Biochemist: The target is a DUF1566 domain-containing protein from Marinobacter: MQKRFSALVMASAFTVLSASNVYAAPECKGESLTPDSQFTLMEDQVLDKKTELVWKRCAEGMSWNDGACAGEAAQLTYEEAIARYDEDGSGWRLPDSDELMGLRAGRAYASGCIHPALNTTAFPGEEQVGGYWSSTPSYMSGAATSVDFRNGAPSDGTQRSKPLRIRLVKNQ

The starting binder is a nanobody, numbered sequentially along its chain: EVQLVESGGGLVQAGGSLGLSCSASGLTFSKYQMGWYRQAPGKQREFVARIYRLGFTFYADTVKGRFTISRDNAKNTVYLQMNSLKPEDTAVYYCSSNTSRGTYYWGQGTLVTVSS

Predicted complex (target, then binder):
Amino acid sequence: MQKRFSALVMASAFTVLSASNVYAAPECKGESLTPDSQFTLMEDQVLDKKTELVWKRCAEGMSWNDGACAGEAAQLTYEEAIARYDEDGSGWRLPDSDELMGLRAGRAYASGCIHPALNTTAFPGEEQVGGYWSSTPSYMSGAATSVDFRNGAPSDGTQRSKPLRIRLVKNQ
Amino acid sequence: EVQLVESGGGLVQAGGSLGLSCSASGLTFSKYQMGWYRQAPGKQREFVARIYRLGFTFYADTVKGRFTISRDNAKNTVYLQMNSLKPEDTAVYYCSSNTSRGTYYWGQGTLVTVSS
């Protein structure tokens, strides 16, 4: 008989963490693949010290406002993302699949709990936890590569017509 | 010209182990993701494992925990260590490489046969 994760009824409640902290759900014990110490926060941008890449902290379509990302992330097809963000003169670009995989914070299911697979200190807001396009094409016809930060999984088979989020990166 | 050459295939008993290697030439190896795919007779080629430029790895669910991909950039070589082999692992195994620009190169394949 399989145990239910909901067996703890998600005793996972919340979580007014800091001031009260008294009712915060237990944190998952796994270490982040991308801990807070890896990042240098620079207002609306973040330096990843391990890769030496600079990322926008908000997904495209959102706006940096007073320490948070406001609004909703744009969701574009692969062709729309390439057409909008490929090779513009700003230095900001779509990440390739290696670069995007470098942001993966952890495993989605460890010890009966769920981590966000994206560091939420560097990239604040649950709206940002989802599927993201990389610039890397796929060998599979009609597909391109993506990373889903809900579970940290890359995919070679994401249909190009699927609307996904965009996170921009540049070299330091 | 880019060439990928697999080696190490052969016949192995179920439960056994086999190590594959793939030597790459004609490319700047450190700039490439490397991967292993396989194709059984009458089936489509399927993903097995990938190693990214910075060493991150990812595995198909069917091989996770049994197979290990690794790379040696000094030798321009990617490896696949296959343990606890099952008859279902019988296939031609292909080495692959690609860049962020999406040019994919493929080797000619090496046959792995797992007998029961």
């Amino acid at each position: 008989m399989q145990k239910r994760f909901s067996a703890l009824v998600m005793a996972s409640a919340f979580t007014v963490l800091s001031a009260s902290n008294v009712y915060a759900a237990p944190e998952c014990k796994g270490e982040s693949l991308t801990p807070d110490s890896q990042f240098t926060l620079m207002e609306d941008q973040v330096l990843d010290k391990k890769t030496e890449l600079v990322w926008k902290r908000c997904a495209e379509g959102m706006s940096w406002n007073d320490g948070a990302c406001a609004g909703e992330a744009a969701q574009l097809t692969y062709e729309e993302a390439i057409a909008r963000y490929d090779e513009d003169g700003s230095g900001w670009r779509l990440p390739d699949s290696d670069e995007l995989m470098g942001l993966r914070a952890g495993r989605a299911y460890a010890s009966g709990c769920i981590h966000p697979a994206l560091n939420t200190t560097a990239f604040p807001g649950e709206e940002q936890v989802g599927g993201y396009w990389s610039s890397t094409p796929s060998y599979m016809s009609g597909a391109a590569t993506s990373v889903d930060f809900r579970n940290g999984a890359p995919s070679d088979g994401t249909q190009r017509s699927k609307p996904l989020r965009i996170r921009l990166v540049k070299n330091q | 010209e880019v060439q990928l050459v697999e080696s190490g295939g052969g016949l192995v008993q179920a439960g056994g182990s086999l190590g594959l290697s793939c030597s790459a030439s004609g490319l700047t190896f450190s700039k490439y993701q490397m991967g292993w795919y396989r194709q059984a007779p009458g089936k489509q080629r399927e993903f097995v494992a990938r190693i990214y430029r910075l060493g991150f790895t990812f595995y198909a669910d069917t091989v996770k925990g049994r197979f290990t991909i690794s790379r040696d950039n000094a030798k321009n070589t990617v490896y696949l260590q296959m343990n606890s082999l099952k008859p279902e692992d019988t296939a031609v195994y292909y080495c692959s490489s690609n860049t962020s620009r999406g040019t994919y190169y493929w080797g000619q394949g090496t046959l792995v046969t797992v007998s029961s």

Where does it sit?

Structural biologist: Against the target's helical stretch from Ser97 to Gly102, a strand carrying Ala153 and Pro154, and loops bearing Asp96, Thr136 to Tyr139, and Asp156. All structures and binding effects here are computed estimates, untested by experiment. Each round changes the best binder so far, the template, and is compared with it.

Biochemist: In CDR2, Phe56 rests on the target's Met101 and Gly102. What's the binding outcome of Phe56Asn?

Structural biologist: A predicted improvement, so this becomes the template. Asn56 hydrogen-bonds to the backbone of the target's Met101, suggesting that a small polar group suits this spot better than a ring.

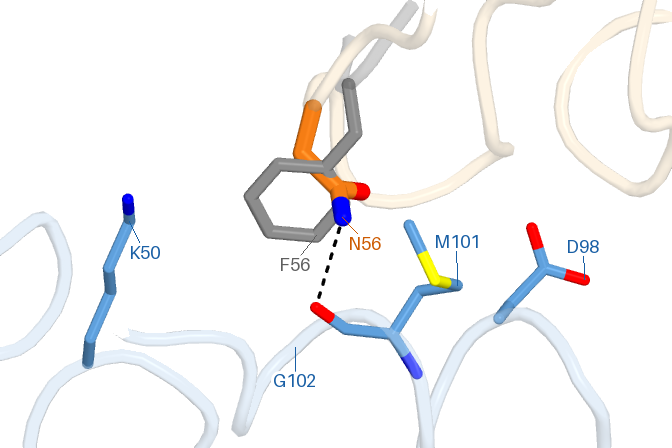
Phe56Asn near the target's Met101 and Gly102, with the old side chain gray, the new one orange and target residues blue. These views use one predicted model apiece and draw its polar contacts as dashes; the text counts only contacts that most of the models share.

Biochemist: Lys31 in CDR1 makes no steady target contact. Would Lys31Glu disrupt binding?

Structural biologist: No, predicted binding looks undisturbed. Glu31 makes no steady contact either, which probably explains why reversing the charge matters little. The template stays.

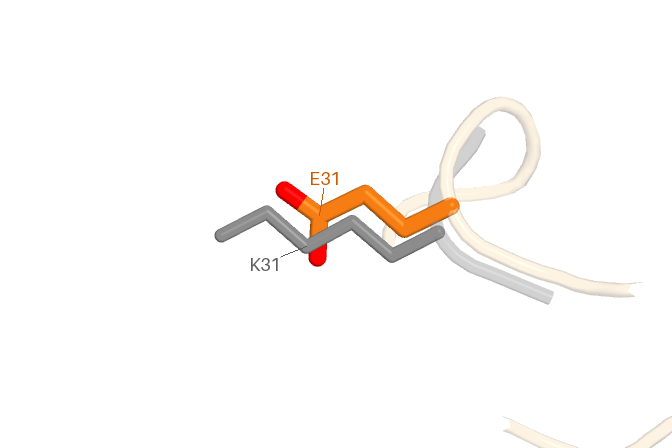
Lys31Glu, with no target residue close enough to draw.

Biochemist: Leu54 in CDR2 grazes the target's Thr51, Asp98 and Glu99. In CDR3, Asn98 brushes the target's Thr136 and Ser100 lies against its Asp96. Suppose Leu54Pro + Asn98Ile + Ser100Ala were introduced?

Structural biologist: Predicted binding weakens sharply. The binder shifts, with Ile98 against the target's Thr136, Ala100 still on Asp96 and Pro54 just reaching Asp98. Proline may strain CDR2, but the changes can't be separated.

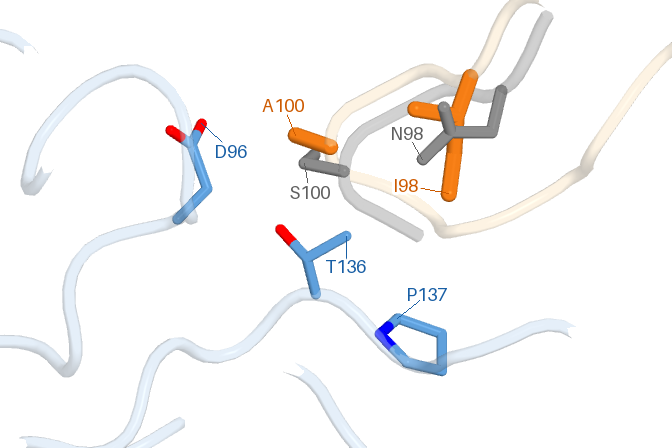
Ser100Ala and Asn98Ile with the target's Asp96, Thr136 and Pro137.

Biochemist: Take Asn98 alone, with its faint contact to the target's Thr136. Does Asn98Phe improve, impair or maintain binding?

Structural biologist: It likely impairs it. The ring finds no steady contact in this template, so it may add greasy bulk for no return.

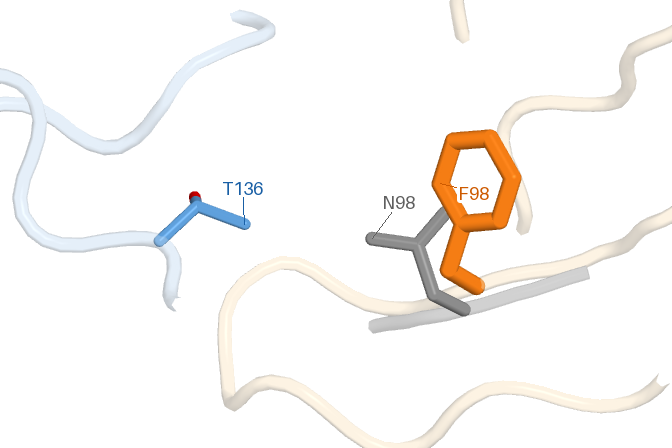
Asn98Phe beside the target's Thr136.

Biochemist: Arg53 in CDR2 forms salt bridges with the target's Asp96, Asp98 and Glu99, while Leu54 and Asn98 touch only lightly. Is binding preserved in Arg53Tyr + Leu54Val + Asn98Tyr?

Structural biologist: No, it's predicted to fall steeply, with no reliable placement of the binder. Removing the positive charge from that acidic patch is a plausible cause, though not an isolated one.

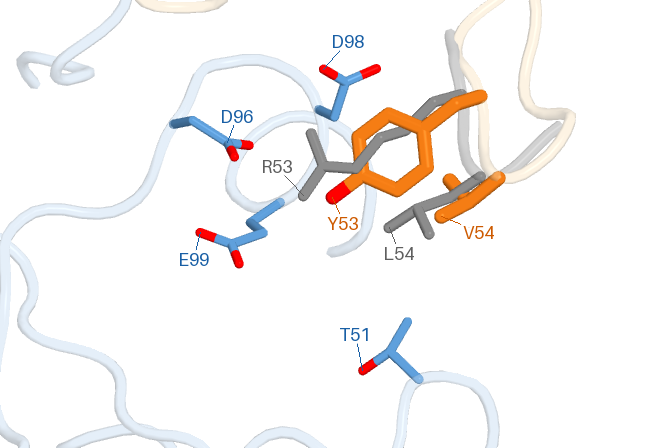
Arg53Tyr and Leu54Val, overlaid on the template's pose, with the target's Thr51, Asp96, Asp98 and Glu99.

Biochemist: Ser100 sits against the target's Asp96. What's the likely effect of Ser100Phe?

Structural biologist: Likely a loss in binding. Phe100 keeps that contact and gains a hydrogen bond involving backbone with the target's Thr136, so the contacts don't explain it. A large nonpolar ring may be a poor neighbor for a carboxylate.

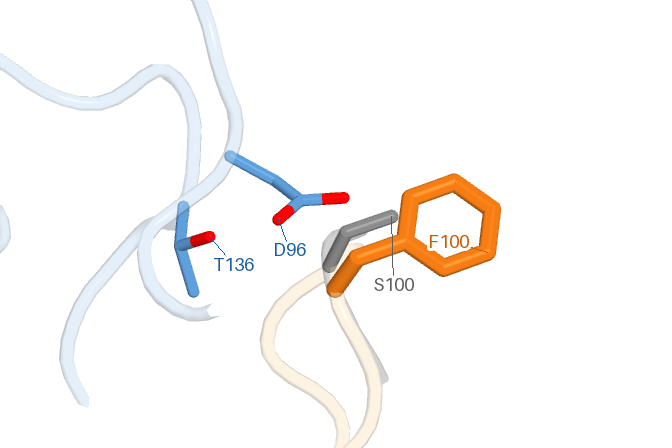
Ser100Phe with the target's Asp96 and Thr136.

Biochemist: Gln33 in CDR1 hydrogen-bonds to the target's Ser97 and Asp98, Arg53 pairs with the acidic patch, and Phe58 in CDR2 covers the target's Ala153 and Pro154. What comes of Gln33Tyr + Arg53Lys + Phe58Arg?

Structural biologist: A large predicted reduction, with no convincing pose. Lysine keeps the charge but lacks arginine's broad hydrogen-bonding head, and the other changes disturb polar and nonpolar contacts. Any could be responsible.

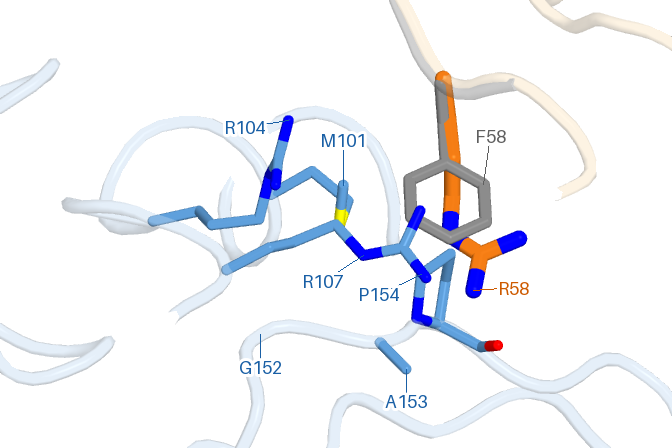
Phe58Arg, overlaid on the template's pose, near the target's Arg104, Arg107, Ala153 and Pro154.

Biochemist: Besides Phe58 on that strand, CDR3 has Thr99 grazing the target's Thr136 and Tyr104 against its Ser138 and Tyr139. Would Phe58Tyr + Thr99Ser + Tyr104Leu disrupt binding?

Structural biologist: No, it enhances predicted binding, and all three enter the template. Tyr58 keeps the strand contacts, Ser99 stays peripheral and Leu104 meets the target's Tyr139. As the binder shifts, Asn98 settles on the target's Thr136 and hydrogen-bonds to the Pro137 backbone, while Ser100 bonds to the target's Ser135. Asn56 loses its hydrogen bond, so better seating of CDR3 may explain the gain.

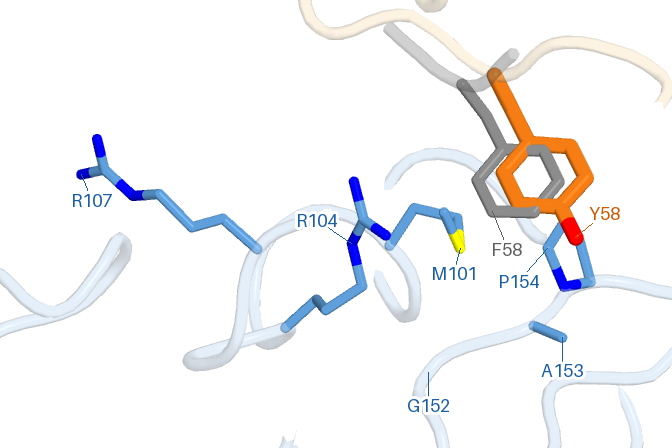
Phe58Tyr near the target's Met101, Arg104, Ala153 and Pro154.

Biochemist: Gln33 still bonds to the target's Ser97 and Asp98, while Leu54 skims its Thr51 and Ser99 its Thr136 and Pro137. What would happen with Gln33Pro + Leu54Ala + Ser99Thr?

Structural biologist: Binding would probably weaken greatly, and the model can't place the binder with confidence. I suspect Pro33, which cannot make glutamine's hydrogen bonds and may distort the backbone.

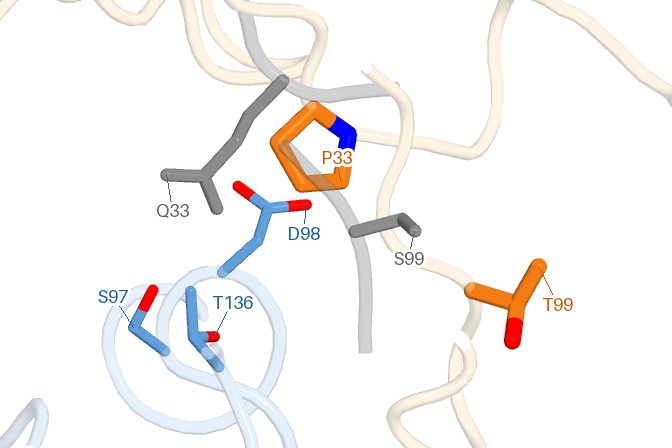
Gln33Pro and Ser99Thr with the target's Ser97, Asp98 and Thr136.

Biochemist: Arg101 in CDR3 hydrogen-bonds to the target's Leu94 backbone and Ser135, though close to its like-charged Arg93. Arg53 holds the acidic patch, and Leu104 touches the target's Tyr139. Your estimate for Arg53Leu + Arg101Tyr + Leu104Glu?

Structural biologist: It likely impairs binding severely, leaving no trustworthy pose. Any relief of repulsion is probably outweighed by losing the salt bridges and adding negative charge near an acidic site.

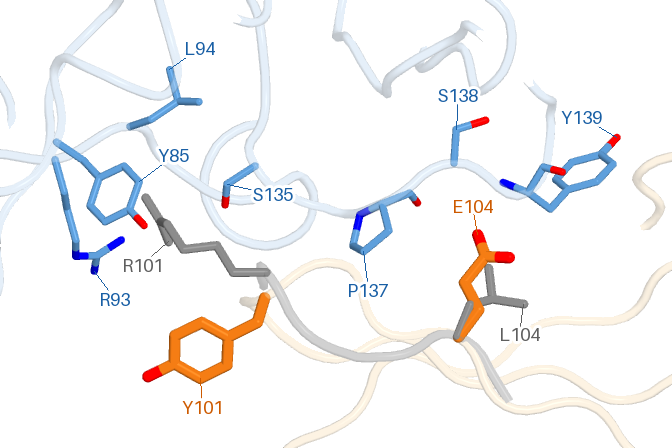
Arg101Tyr and Leu104Glu, overlaid on the template's pose, near the target's Arg93, Leu94, Ser135 and Tyr139.

Biochemist: Tyr52 in CDR2 lies across the target's Ser97, Asp98 and Met101, while Asn98 and Leu104 hold its Thr136 to Tyr139 loop. Is binding preserved in Tyr52Lys + Asn98Arg + Leu104Ala?

Structural biologist: No, the prediction is far weaker and the placement uncertain. Helix and loop contacts change together, so extra positive charge apparently can't replace close fit.

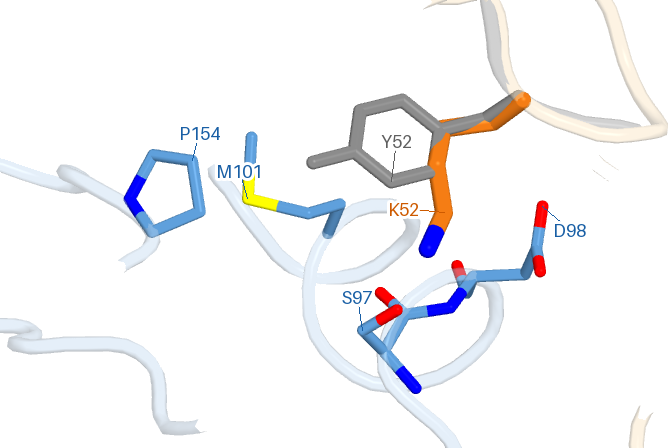
Tyr52Lys, overlaid on the template's pose, with the target's Ser97, Asp98, Met101 and Pro154.

Biochemist: Arg50 in CDR2 forms a salt bridge with the target's Asp156. What's the likely effect of Arg50His?

Structural biologist: Likely a major loss, with no dependable pose from this change alone. Histidine is shorter and mostly neutral, so it probably can't sustain the bridge.

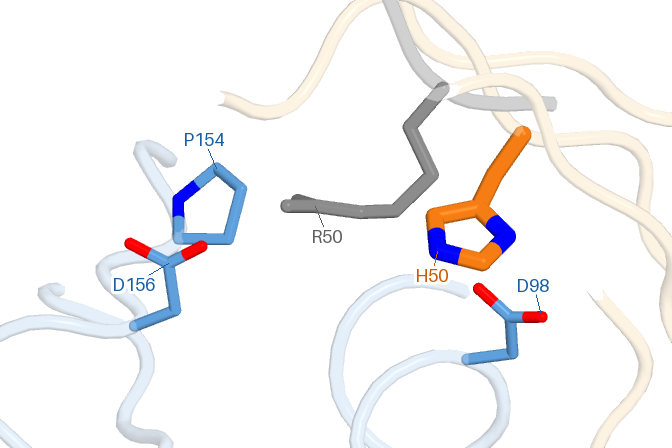
Arg50His with the target's Asp98, Pro154 and Asp156.

Biochemist: Back to Tyr52 on the target's helix. What's the outcome of Tyr52Phe?

Structural biologist: A large predicted reduction. The ring keeps its contacts and adds the target's Pro154, but CDR3 loosens: Asn98 leaves the target's Thr136, and Ser100 and Arg101 lose hydrogen bonds to its Ser135. The hydroxyl seems to matter, though the local contacts don't show why.

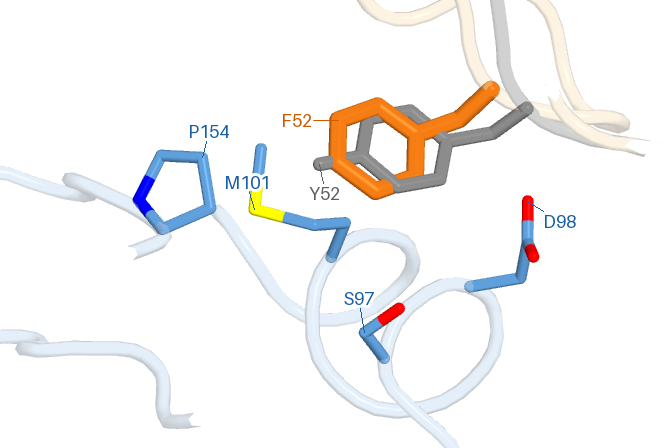
Tyr52Phe with the target's Ser97, Asp98, Met101 and Pro154.

Biochemist: Asn56 now only skims the target's Met101 and Gly102, Tyr58 covers the strand, and Asn98 holds the target's Thr136 and Pro137. Would Asn56Phe + Tyr58Phe + Asn98Gln disrupt binding?

Structural biologist: Yes, badly, in the model. Phe56 lies against the helix, and Phe58 and Gln98 keep their predecessors' contacts. Ser100 trades the target's Ser135 for bonds to Asp96 and Thr136, and Arg101 loosens from Ser135. That fits the earlier preference for Asn56 without isolating it.

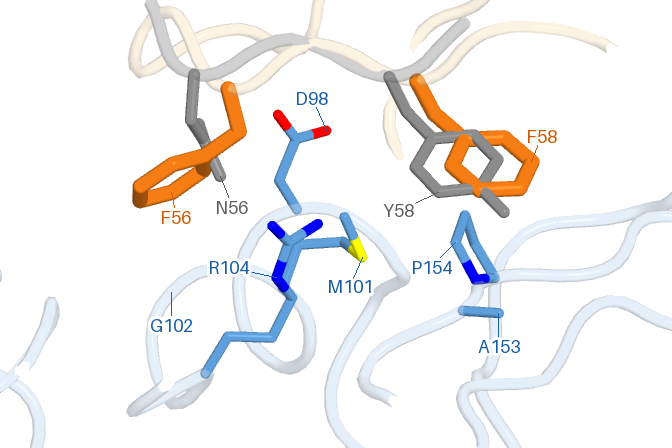
Tyr58Phe and Asn56Phe near the target's Met101, Gly102, Ala153 and Pro154.

Biochemist: With Tyr52 on the helix, Tyr58 on the strand and Ser99 at the loop's edge, suppose Tyr52Phe + Tyr58His + Ser99Asp were introduced?

Structural biologist: Binding would probably drop sharply. Both rings keep their contacts and Asp99 grazes the target's Thr136, but the binder moves, pulling Asn98 off the loop and Ser100 off the target's Asp96. Tyr52Phe was costly alone and may suffice to explain it.

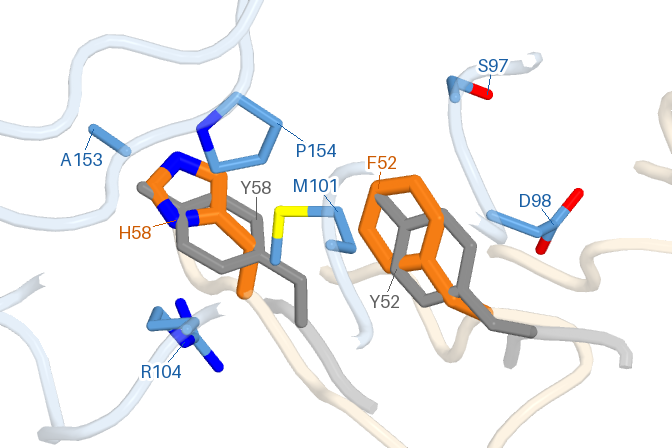
Tyr52Phe and Tyr58His near the target's Ser97, Met101, Ala153 and Pro154.

Biochemist: Ser100 contacts the target's Asp96 and Ser135, Gly102 brushes its Pro137, and Leu104 meets its Tyr139. Your estimate for Ser100Thr + Gly102Leu + Leu104Val?

Structural biologist: It likely impairs binding greatly. Thr100 loses the bond to the target's Ser135, Arg101 loosens there too, and Val104 loses steady contact, while Leu102 adds little. Bulk may distort CDR3, and valine is probably too short.

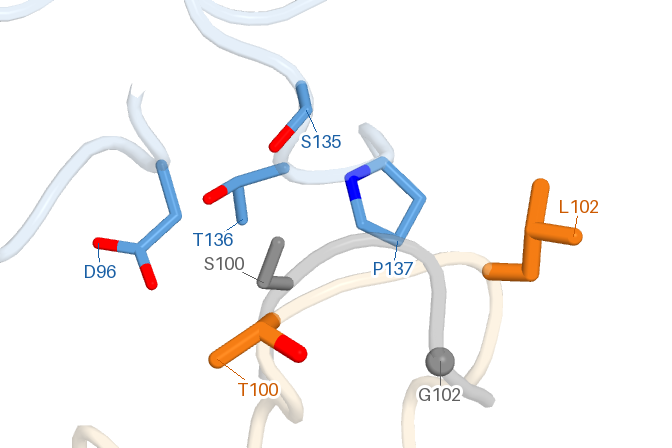
Ser100Thr and Gly102Leu with the target's Asp96, Ser135, Thr136 and Pro137.

Biochemist: Thr57 in CDR2 just reaches the target's Arg104, Asn98 holds its Thr136 and Pro137, and Leu104 its Tyr139. Is binding preserved in Thr57Ile + Asn98Phe + Leu104Phe?

Structural biologist: Preserved and improved, by prediction, so all three are kept. Phe98 lies against the target's Thr136, Tyr139 and Thr145, Phe104 also meets Tyr139, and Ile57 stays peripheral. A shift seats Leu54 on the target's Asp98 and Glu99, though framework Tyr37 loses its contacts and Ser100 its bond to Ser135. Asn98Phe hurt in an earlier template, so its value probably depends on its neighbors and the pose.

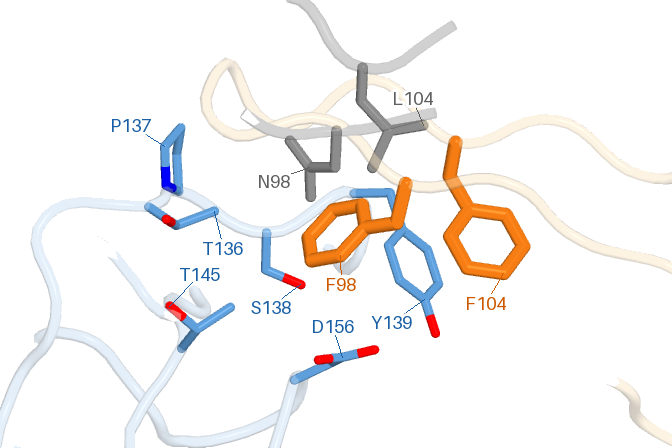
Asn98Phe and Leu104Phe near the target's Thr136, Tyr139 and Thr145.

Biochemist: Which design comes out best?

Structural biologist: That one, with a confidently modeled interface and far better predicted binding than the start. It carries Phe56Asn + Thr57Ile + Phe58Tyr + Asn98Phe + Thr99Ser + Tyr104Phe: EVQLVESGGGLVQAGGSLGLSCSASGLTFSKYQMGWYRQAPGKQREFVARIYRLGNIYYADTVKGRFTISRDNAKNTVYLQMNSLKPEDTAVYYCSSFSSRGTFYWGQGTLVTVSS

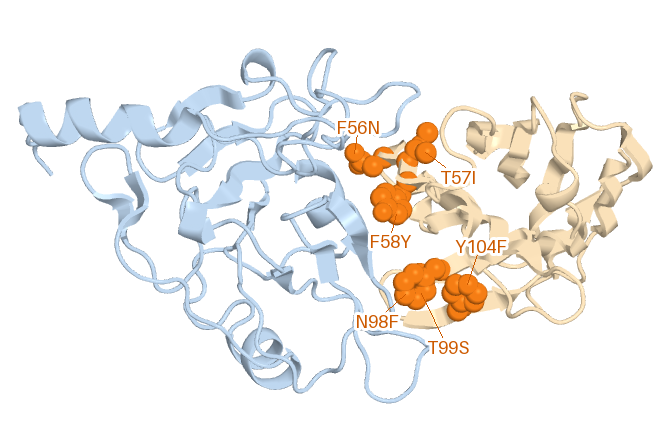
The final complex, target pale blue and binder pale orange, with side chains that differ from the start as orange spheres.

Biochemist: So what does this target want?

Structural biologist: The predictions favor Arg50 facing the target's Asp156, Arg53 at its Asp96 and Asp98, and Gln33 bonding to its Ser97 and Asp98, though only Arg50 among these is changed alone. Against the helix, they favor the binder's Tyr52, hydroxyl included, and a small polar Asn56, with Tyr58 covering the strand. In CDR3, they favor a small Ser100 and, in combination, Phe98 and Phe104 around the target's Tyr139. They argue against removing those arginines, putting phenylalanine at binder positions 52, 56 or 100, and, less certainly, introducing proline or shrinking binder position 104 below leucine.